# Reading a Nanobody Interface on 6-Carboxy-5,6,7,8-Tetrahydropterin Synthase

The nanobody studied here covers a patch of helices and adjoining loops on its target, 6-carboxy-5,6,7,8-tetrahydropterin synthase. This surface mixes acidic side chains and lysines with nonpolar residues. All structures and binding outcomes below are computational estimates, and none has been measured.

Target sequence: MAEVIIKRKLSFSASHRLHSKHLSDAENLNIYGKCNNFHGHGHNYYATIALKGGVDQKTGMVYNLSDVKKVMEEVITGQLDHKNLDLDVDYFKDNPSTAENIAIVIWDLIKETPIGKYLYSVELIETDNNSVVYMGE

Starting nanobody: QLQLVESGGGLVQAGGSMRLSCAASGSSSSFLWGWHRQAPGKQRELVAAISNSVPLYDDSVKGRFTISRDNTKNTVYLQMNSLKVEDTAVYYCARKELSEPGHVYWGQGTQVTVSS

Residues are numbered sequentially along each chain, not by an antibody convention. Each design is made from, and compared with, the best so far, called the baseline.

## 1. Tyr57→Leu and Leu98→Pro

Q: What follows from the binder mutations Tyr57→Leu in CDR2 and Leu98→Pro in CDR3?

A: Predicted affinity is about unchanged, so the starting design remains the baseline. Either residue at 57 only grazes the target. Pro98 gives up leucine's packing on target Leu109, and CDR1 loses contacts with target Asp90. New packing by binder Phe31 and Pro101 may compensate.

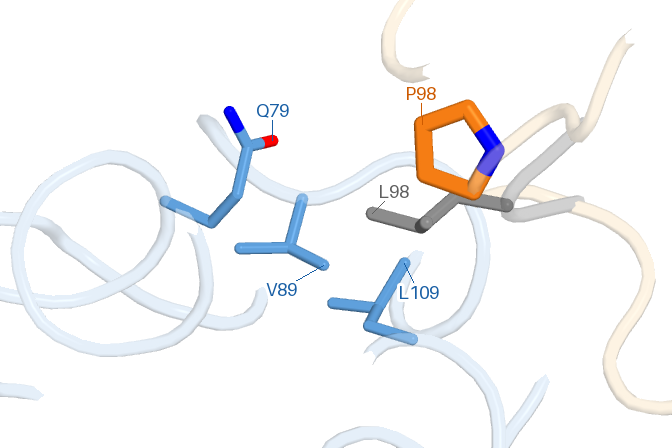
Leu98→Pro is shown with the old side chain in gray, the new in orange, and target Gln79, Val89 and Leu109 in blue. The close-ups each come from a single predicted structure, whose polar contacts are dashed; the discussion ignores those that don't recur across predictions.

## 2. Asn52→Ser and Pro55→Tyr

Q: How does CDR2 take Asn52→Ser together with Pro55→Tyr?

A: The design scores far below the baseline and is dropped. Asn52 had a backbone hydrogen bond to target Glu74, while Pro55 brushed target Lys70. The variant cannot be placed reliably, so a change in loop shape after losing proline is only a guess.

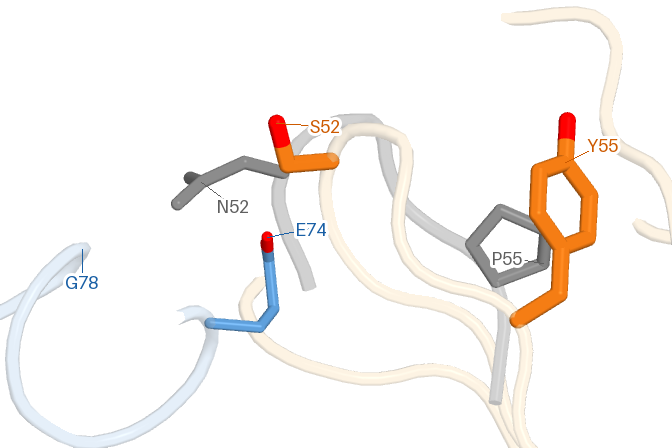
Asn52→Ser and Pro55→Tyr appear with target Glu74 and Gly78.

## 3. Ser51→Pro and Ser99→Tyr

Q: What is the effect of Ser51→Pro in CDR2 with Ser99→Tyr in CDR3?

A: The pair is computed to be roughly neutral and is not kept. Pro51, lacking a hydroxyl, loses the hydrogen bond to target Gln79 but rests against target Glu74 and Val75. Tyr99 reaches farther than serine, meeting target Asp90 and hydrogen-bonding to target Asp94. These changes may offset each other.

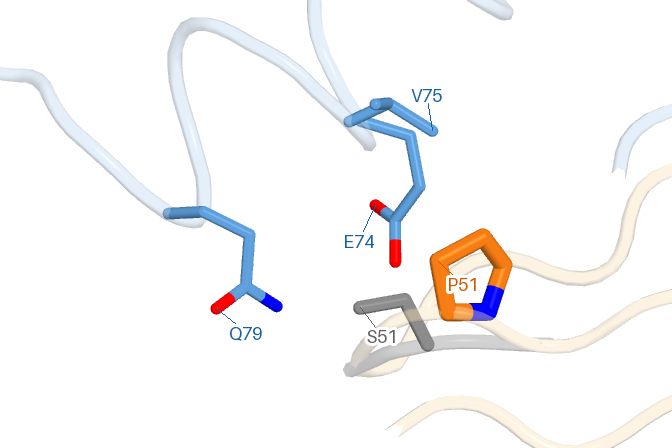
Ser51→Pro is drawn beside target Glu74, Val75 and Gln79.

## 4. Phe31→Val and Pro101→Val

Q: How does a design with Phe31→Val in CDR1 and Pro101→Val in CDR3 fare?

A: Predicted affinity increases, and this becomes the baseline. Pro101 packed only against target Tyr91, whereas Val101 also reaches target Ile104 and Asp108. Binder Leu98 gains a backbone-to-backbone hydrogen bond with target Tyr91. Position 31 loses its faint touch on target Gln79, and CDR1 releases target Asp90. A better-seated CDR3 is a plausible cause, though the two mutations arrive together.

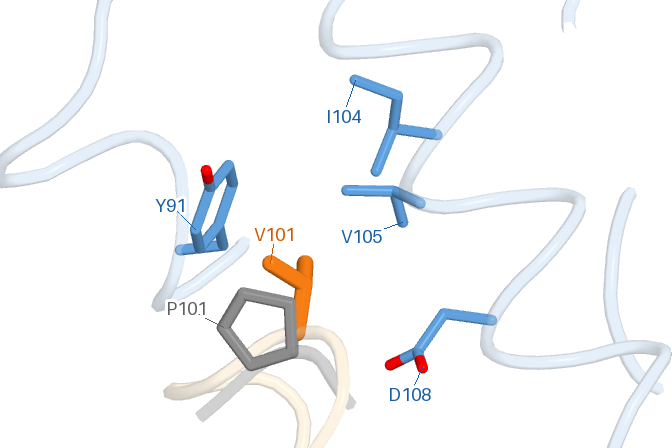
Pro101→Val is shown among target Tyr91, Ile104, Val105 and Asp108.

## 5. Ser30→Ala and Val31→Phe

Q: What happens when CDR1 receives Ser30→Ala and the reversion Val31→Phe?

A: The design scores about level with the baseline, which stands. Position 30 makes no lasting contact either way. Phe31 packs against target Val75, Gln79 and Leu109, while binder Val101 loses target Ile104. The tie hints that Val101 matters more than Val31 in design 4, without strictly isolating it.

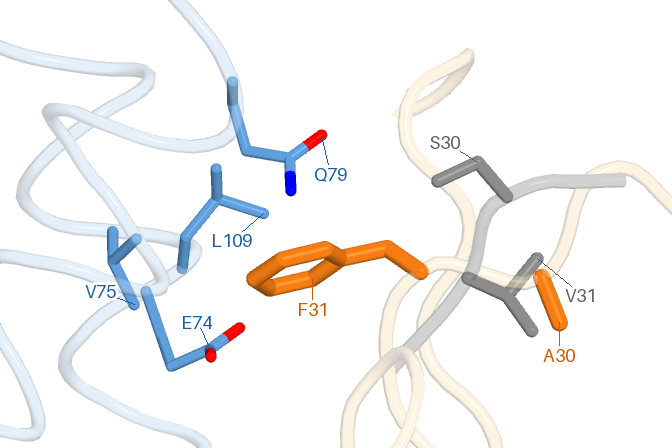
Val31→Phe and Ser30→Ala appear with target Glu74, Val75, Gln79 and Leu109.

## 6. Ser30→Gly and Lys96→Arg

Q: Where do Ser30→Gly in CDR1 and Lys96→Arg in CDR3 leave the design?

A: Predicted affinity decreases sharply, and both are discarded. Arg96 keeps lysine's salt bridge to target Asp108 and adds one to target Glu112, while position 30 still has no stable contact. The contacts do not explain the loss.

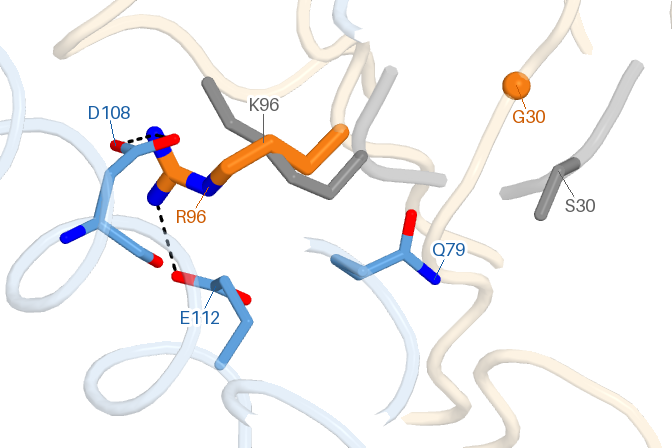
Lys96→Arg and Ser30→Gly are drawn with target Gln79, Asp108 and Glu112.

## 7. Leu56→Ala and Val101→Tyr

Q: What comes of pairing Leu56→Ala in CDR2 with Val101→Tyr in CDR3?

A: The combination is computed to be strongly unfavorable, and the baseline holds. Leu56 lay against target Val71, Thr113 and Pro114, and Val101 against target Tyr91, Ile104 and Asp108. Alanine may be too small or tyrosine too large, but no trustworthy model of the variant complex emerges.

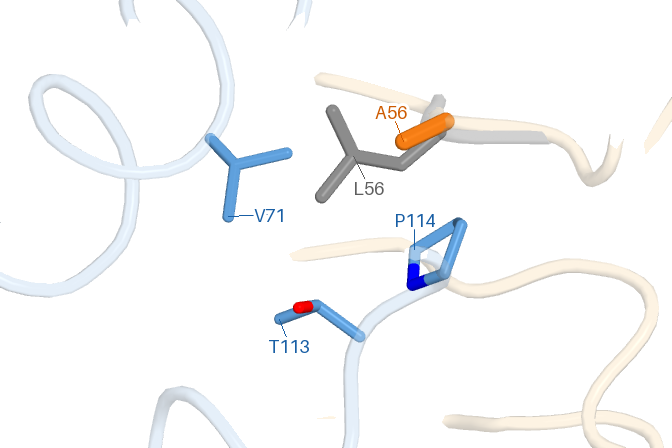
Leu56→Ala, laid onto the earlier design's pose, is shown with target Val71, Thr113 and Pro114.

## 8. Gly102→Lys and Val104→Met

Q: How does CDR3 respond to Gly102→Lys and Val104→Met?

A: This design scores far below the baseline and is set aside. Lys102 loses glycine's backbone hydrogen bond to target Asp108, while Met104 touches target Glu112 as valine did. Binder Lys96 also loses its salt bridge, and binder Val101 leaves target Ile104. A side chain at 102 may distort the loop, though methionine could contribute.

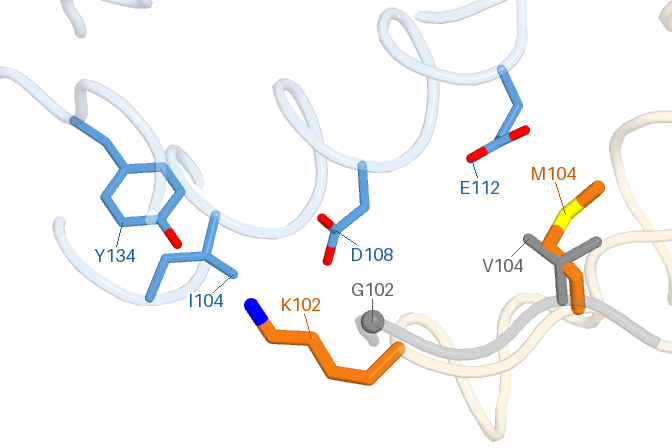
Gly102→Lys and Val104→Met appear with target Ile104, Asp108, Glu112 and Tyr134.

## 9. Leu56→Val and Lys96→His

Q: What do Leu56→Val in CDR2 and Lys96→His in CDR3 do together?

A: They bring a large decrease in predicted affinity, and neither is kept. The variant's placement is uncertain. Valine may fall short of leucine's patch around target Val71, and histidine, shorter than lysine and mostly uncharged, may be a poor partner for target Asp108.

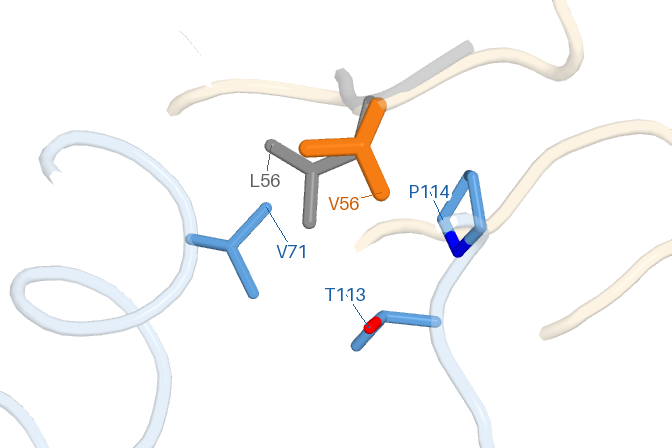
Leu56→Val is drawn beside target Val71, Thr113 and Pro114.

## 10. Lys96→Asn

Q: What does the CDR3 mutation Lys96→Asn do alone?

A: It is computed to be highly unfavorable, so lysine stays. Lys96 lay along target Asp108 and Glu112, forming a salt bridge with the former. The variant has no dependable binding geometry, but this isolated change suggests that a short, neutral amide cannot replace lysine at this acidic patch.

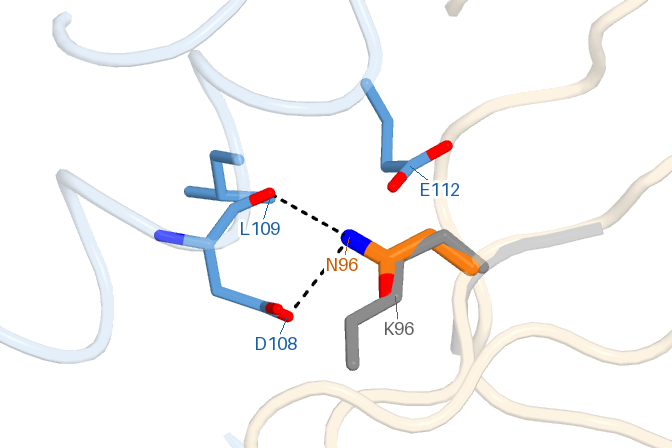
Lys96→Asn is shown with target Asp108, Leu109 and Glu112.

## 11. Leu32→Tyr

Q: How does Leu32→Tyr in CDR1 compare with the baseline?

A: It scores far below, and leucine is retained. Leu32 rested on target Glu112, whereas Tyr32 meets target Leu109 instead. Binder Leu46, in the framework, also loses Glu112. The larger ring may nudge this face of the nanobody out of position.

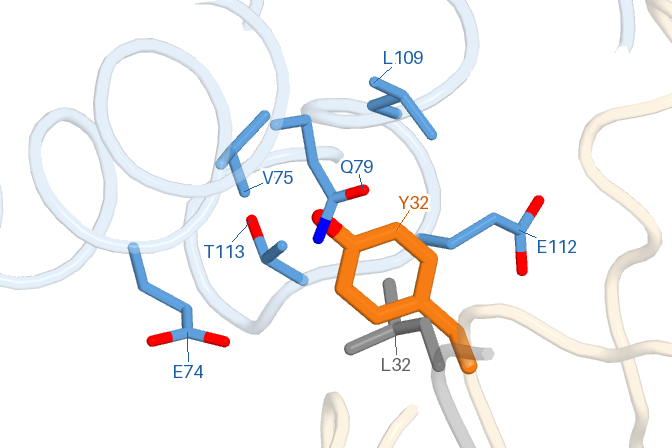
Leu32→Tyr appears amid target residues including Val75, Leu109 and Glu112.

## 12. Ser30→His and Leu98→Tyr

Q: What results from Ser30→His in CDR1 with Leu98→Tyr in CDR3?

A: Predicted affinity hardly moves, and the baseline is unchanged. His30 gains a hydrogen bond to target Asp90. Tyr98 preserves leucine's packing on target Gln79 and Leu109 and hydrogen-bonds to Gln79, but loses the backbone bond with target Tyr91. This looks like an even trade.

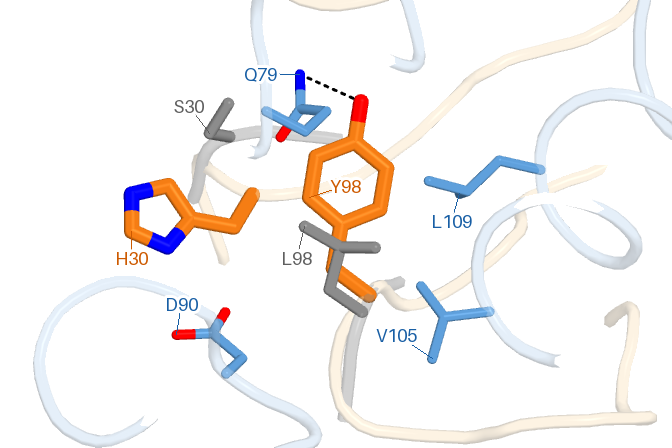
Leu98→Tyr and Ser30→His are drawn with target Gln79, Asp90, Val105 and Leu109.

## 13. Asp58→Tyr

Q: What is the outcome of Asp58→Tyr in CDR2?

A: The mutation is computed to be unfavorable and is not carried forward. A salt bridge with target Lys117 becomes a hydrogen bond, and binder Leu46 slips off target Glu112. That lysine seems better matched by a carboxylate than by a neutral side chain.

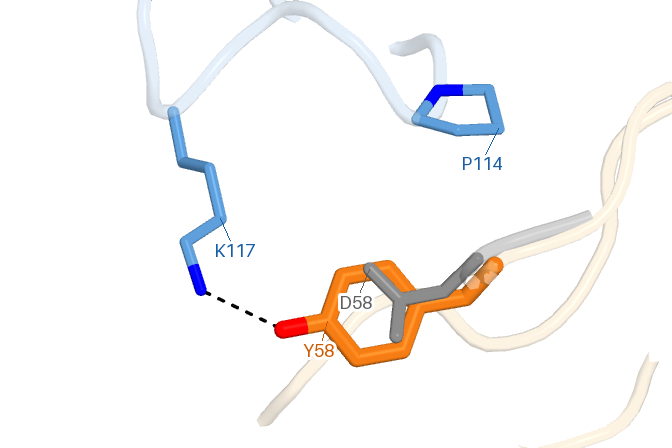
Asp58→Tyr is shown beside target Pro114 and Lys117.

## 14. Leu56→Phe

Q: How does the design fare with Leu56→Phe in CDR2?

A: It scores above the baseline and replaces it. Phe56 keeps leucine's contacts with target Val71 and Pro114, gives up target Thr113, and adds target Lys70 and Glu74. The broad ring probably covers this patch better, since even lysine and glutamate offer nonpolar carbon chains to pack against.

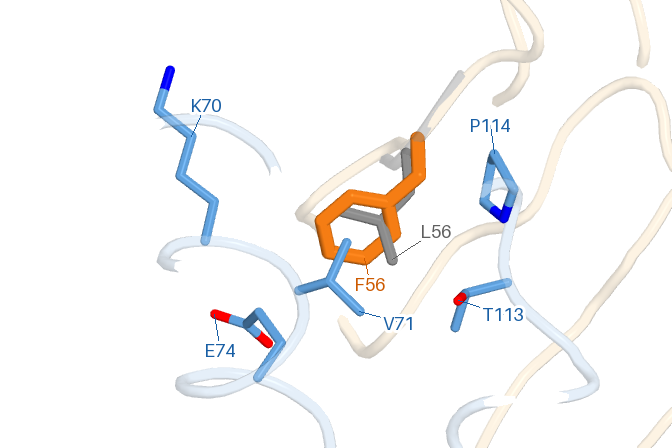
Leu56→Phe appears with target Lys70, Val71, Glu74, Thr113 and Pro114.

## 15. Phe56→Trp

Q: What follows from Phe56→Trp at the same position?

A: Predicted affinity decreases steeply, so phenylalanine stays. Trp56 still touches target Val71, Glu74 and Pro114 but loses target Lys70. Salt bridges also break between binder Asp58 and target Lys117, and between binder Lys62 and target Asp67. The bulkier indole may push this stretch away from the target.

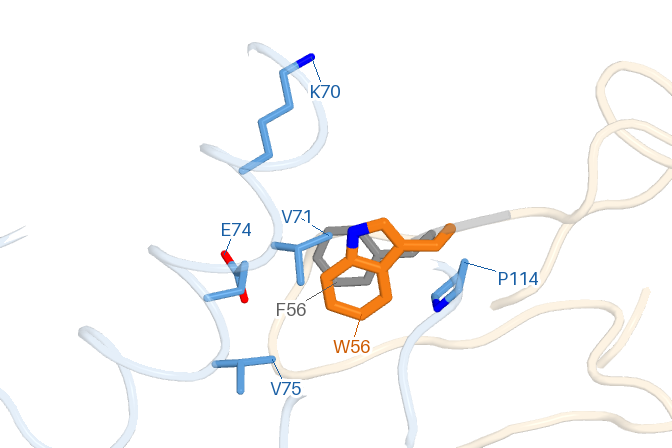
Phe56→Trp is drawn with target Lys70, Val71, Glu74, Val75 and Pro114.

## 16. Ala49→Leu and Asp58→Trp

Q: What happens with Ala49→Leu and Asp58→Trp, both in CDR2?

A: The pair scores below the baseline and is dropped. Position 49 only skims the target with either residue. Trp58 loses the salt bridge to target Lys117 without finding a stable partner, and binder Lys62 separates from target Asp67. Lost charge pairing would agree with design 13, although Leu49 may share responsibility.

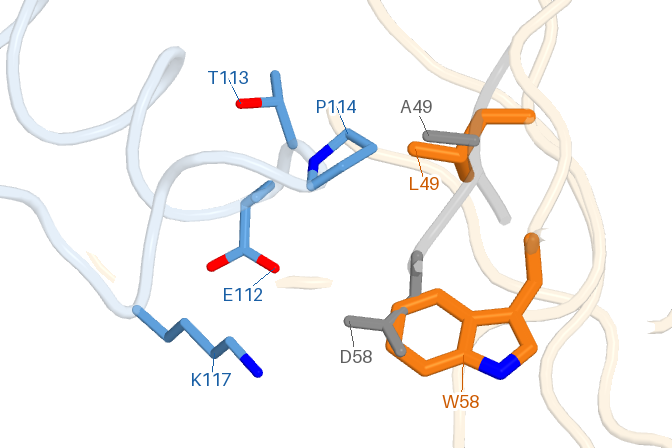
Asp58→Trp and Ala49→Leu appear with target Glu112, Thr113, Pro114 and Lys117.

## 17. Ser29→Asn and Ser53→Glu

Q: How do Ser29→Asn in CDR1 and Ser53→Glu in CDR2 affect the design?

A: They are computed to be about neutral, leaving the baseline in place. Asn29 loses only a glancing contact with target Asp90, and neither residue at 53 consistently engages the target. Both positions appear peripheral in this baseline.

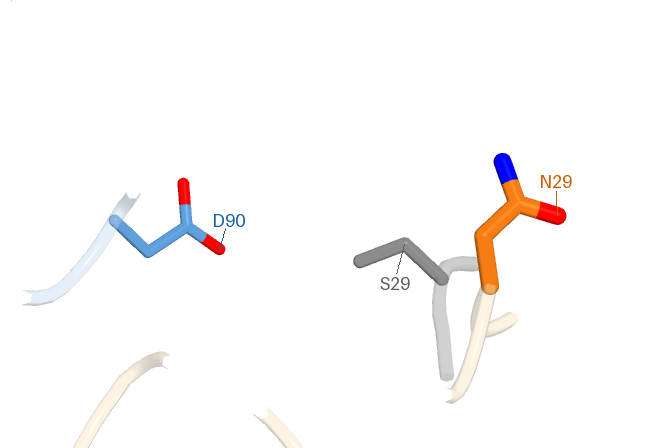
Ser29→Asn is shown with target Asp90.

## 18. Phe56→Leu and Val104→Tyr

Q: What is the effect of Phe56→Leu in CDR2 combined with Val104→Tyr in CDR3?

A: Predicted affinity decreases greatly, and neither mutation is adopted. Leu56 trades target Glu74 for Thr113, while Tyr104 stays on target Glu112. Binder Lys96 loses target Glu112, binder Leu98 loses target Gln79, and binder Asp59 approaches the like-charged target Asp67. Undoing design 14 probably explains part of the loss, and tyrosine may also crowd CDR3.

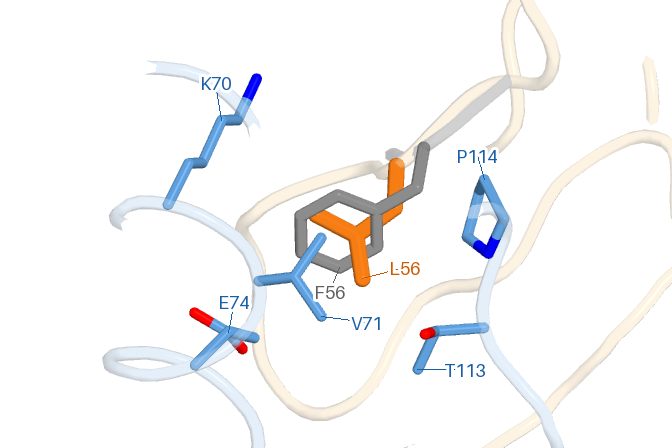
Phe56→Leu is drawn with target Lys70, Val71, Glu74, Thr113 and Pro114.

## What this target wants from a binder

The best overall is design 14, carrying Phe31→Val, Leu56→Phe and Pro101→Val. It scores far above the start, and its interface is predicted with moderate confidence.

Final nanobody: QLQLVESGGGLVQAGGSMRLSCAASGSSSSVLWGWHRQAPGKQRELVAAISNSVPFYDDSVKGRFTISRDNTKNTVYLQMNSLKVEDTAVYYCARKELSEVGHVYWGQGTQVTVSS

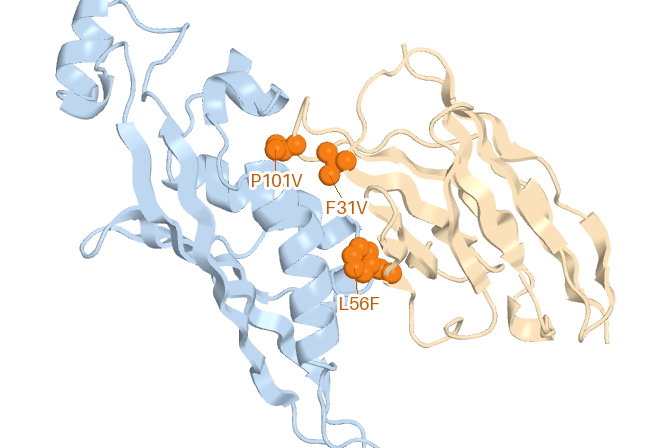
The whole final complex shows the target in pale blue, the binder in pale orange, and side chains that differ from the start as orange spheres.

Around CDR2, the predictions favor phenylalanine at binder position 56, covering target Lys70, Val71, Glu74 and Pro114. Leucine scores lower there, and tryptophan much lower. They also favor preserving the nearby charge pairs: binder Asp58 with target Lys117 and, on indirect evidence, binder Lys62 with target Asp67.

In CDR3, they favor Lys96 against target Asp108 and Glu112, a compact nonpolar Val101 beside target Tyr91 and Ile104, and Gly102 for its backbone bond to target Asp108. Support for the latter two comes only from paired mutations. In CDR1, leucine suits position 32 far better than tyrosine, while binder positions 29, 31, 53 and 98 appear more tolerant.

The predictions argue against oversized rings at binder positions 32 and 56, and against removing the charges at 58 and 96. Extra contacts alone are a poor guide, since the design containing Arg96 gains a salt bridge yet scores far below its baseline.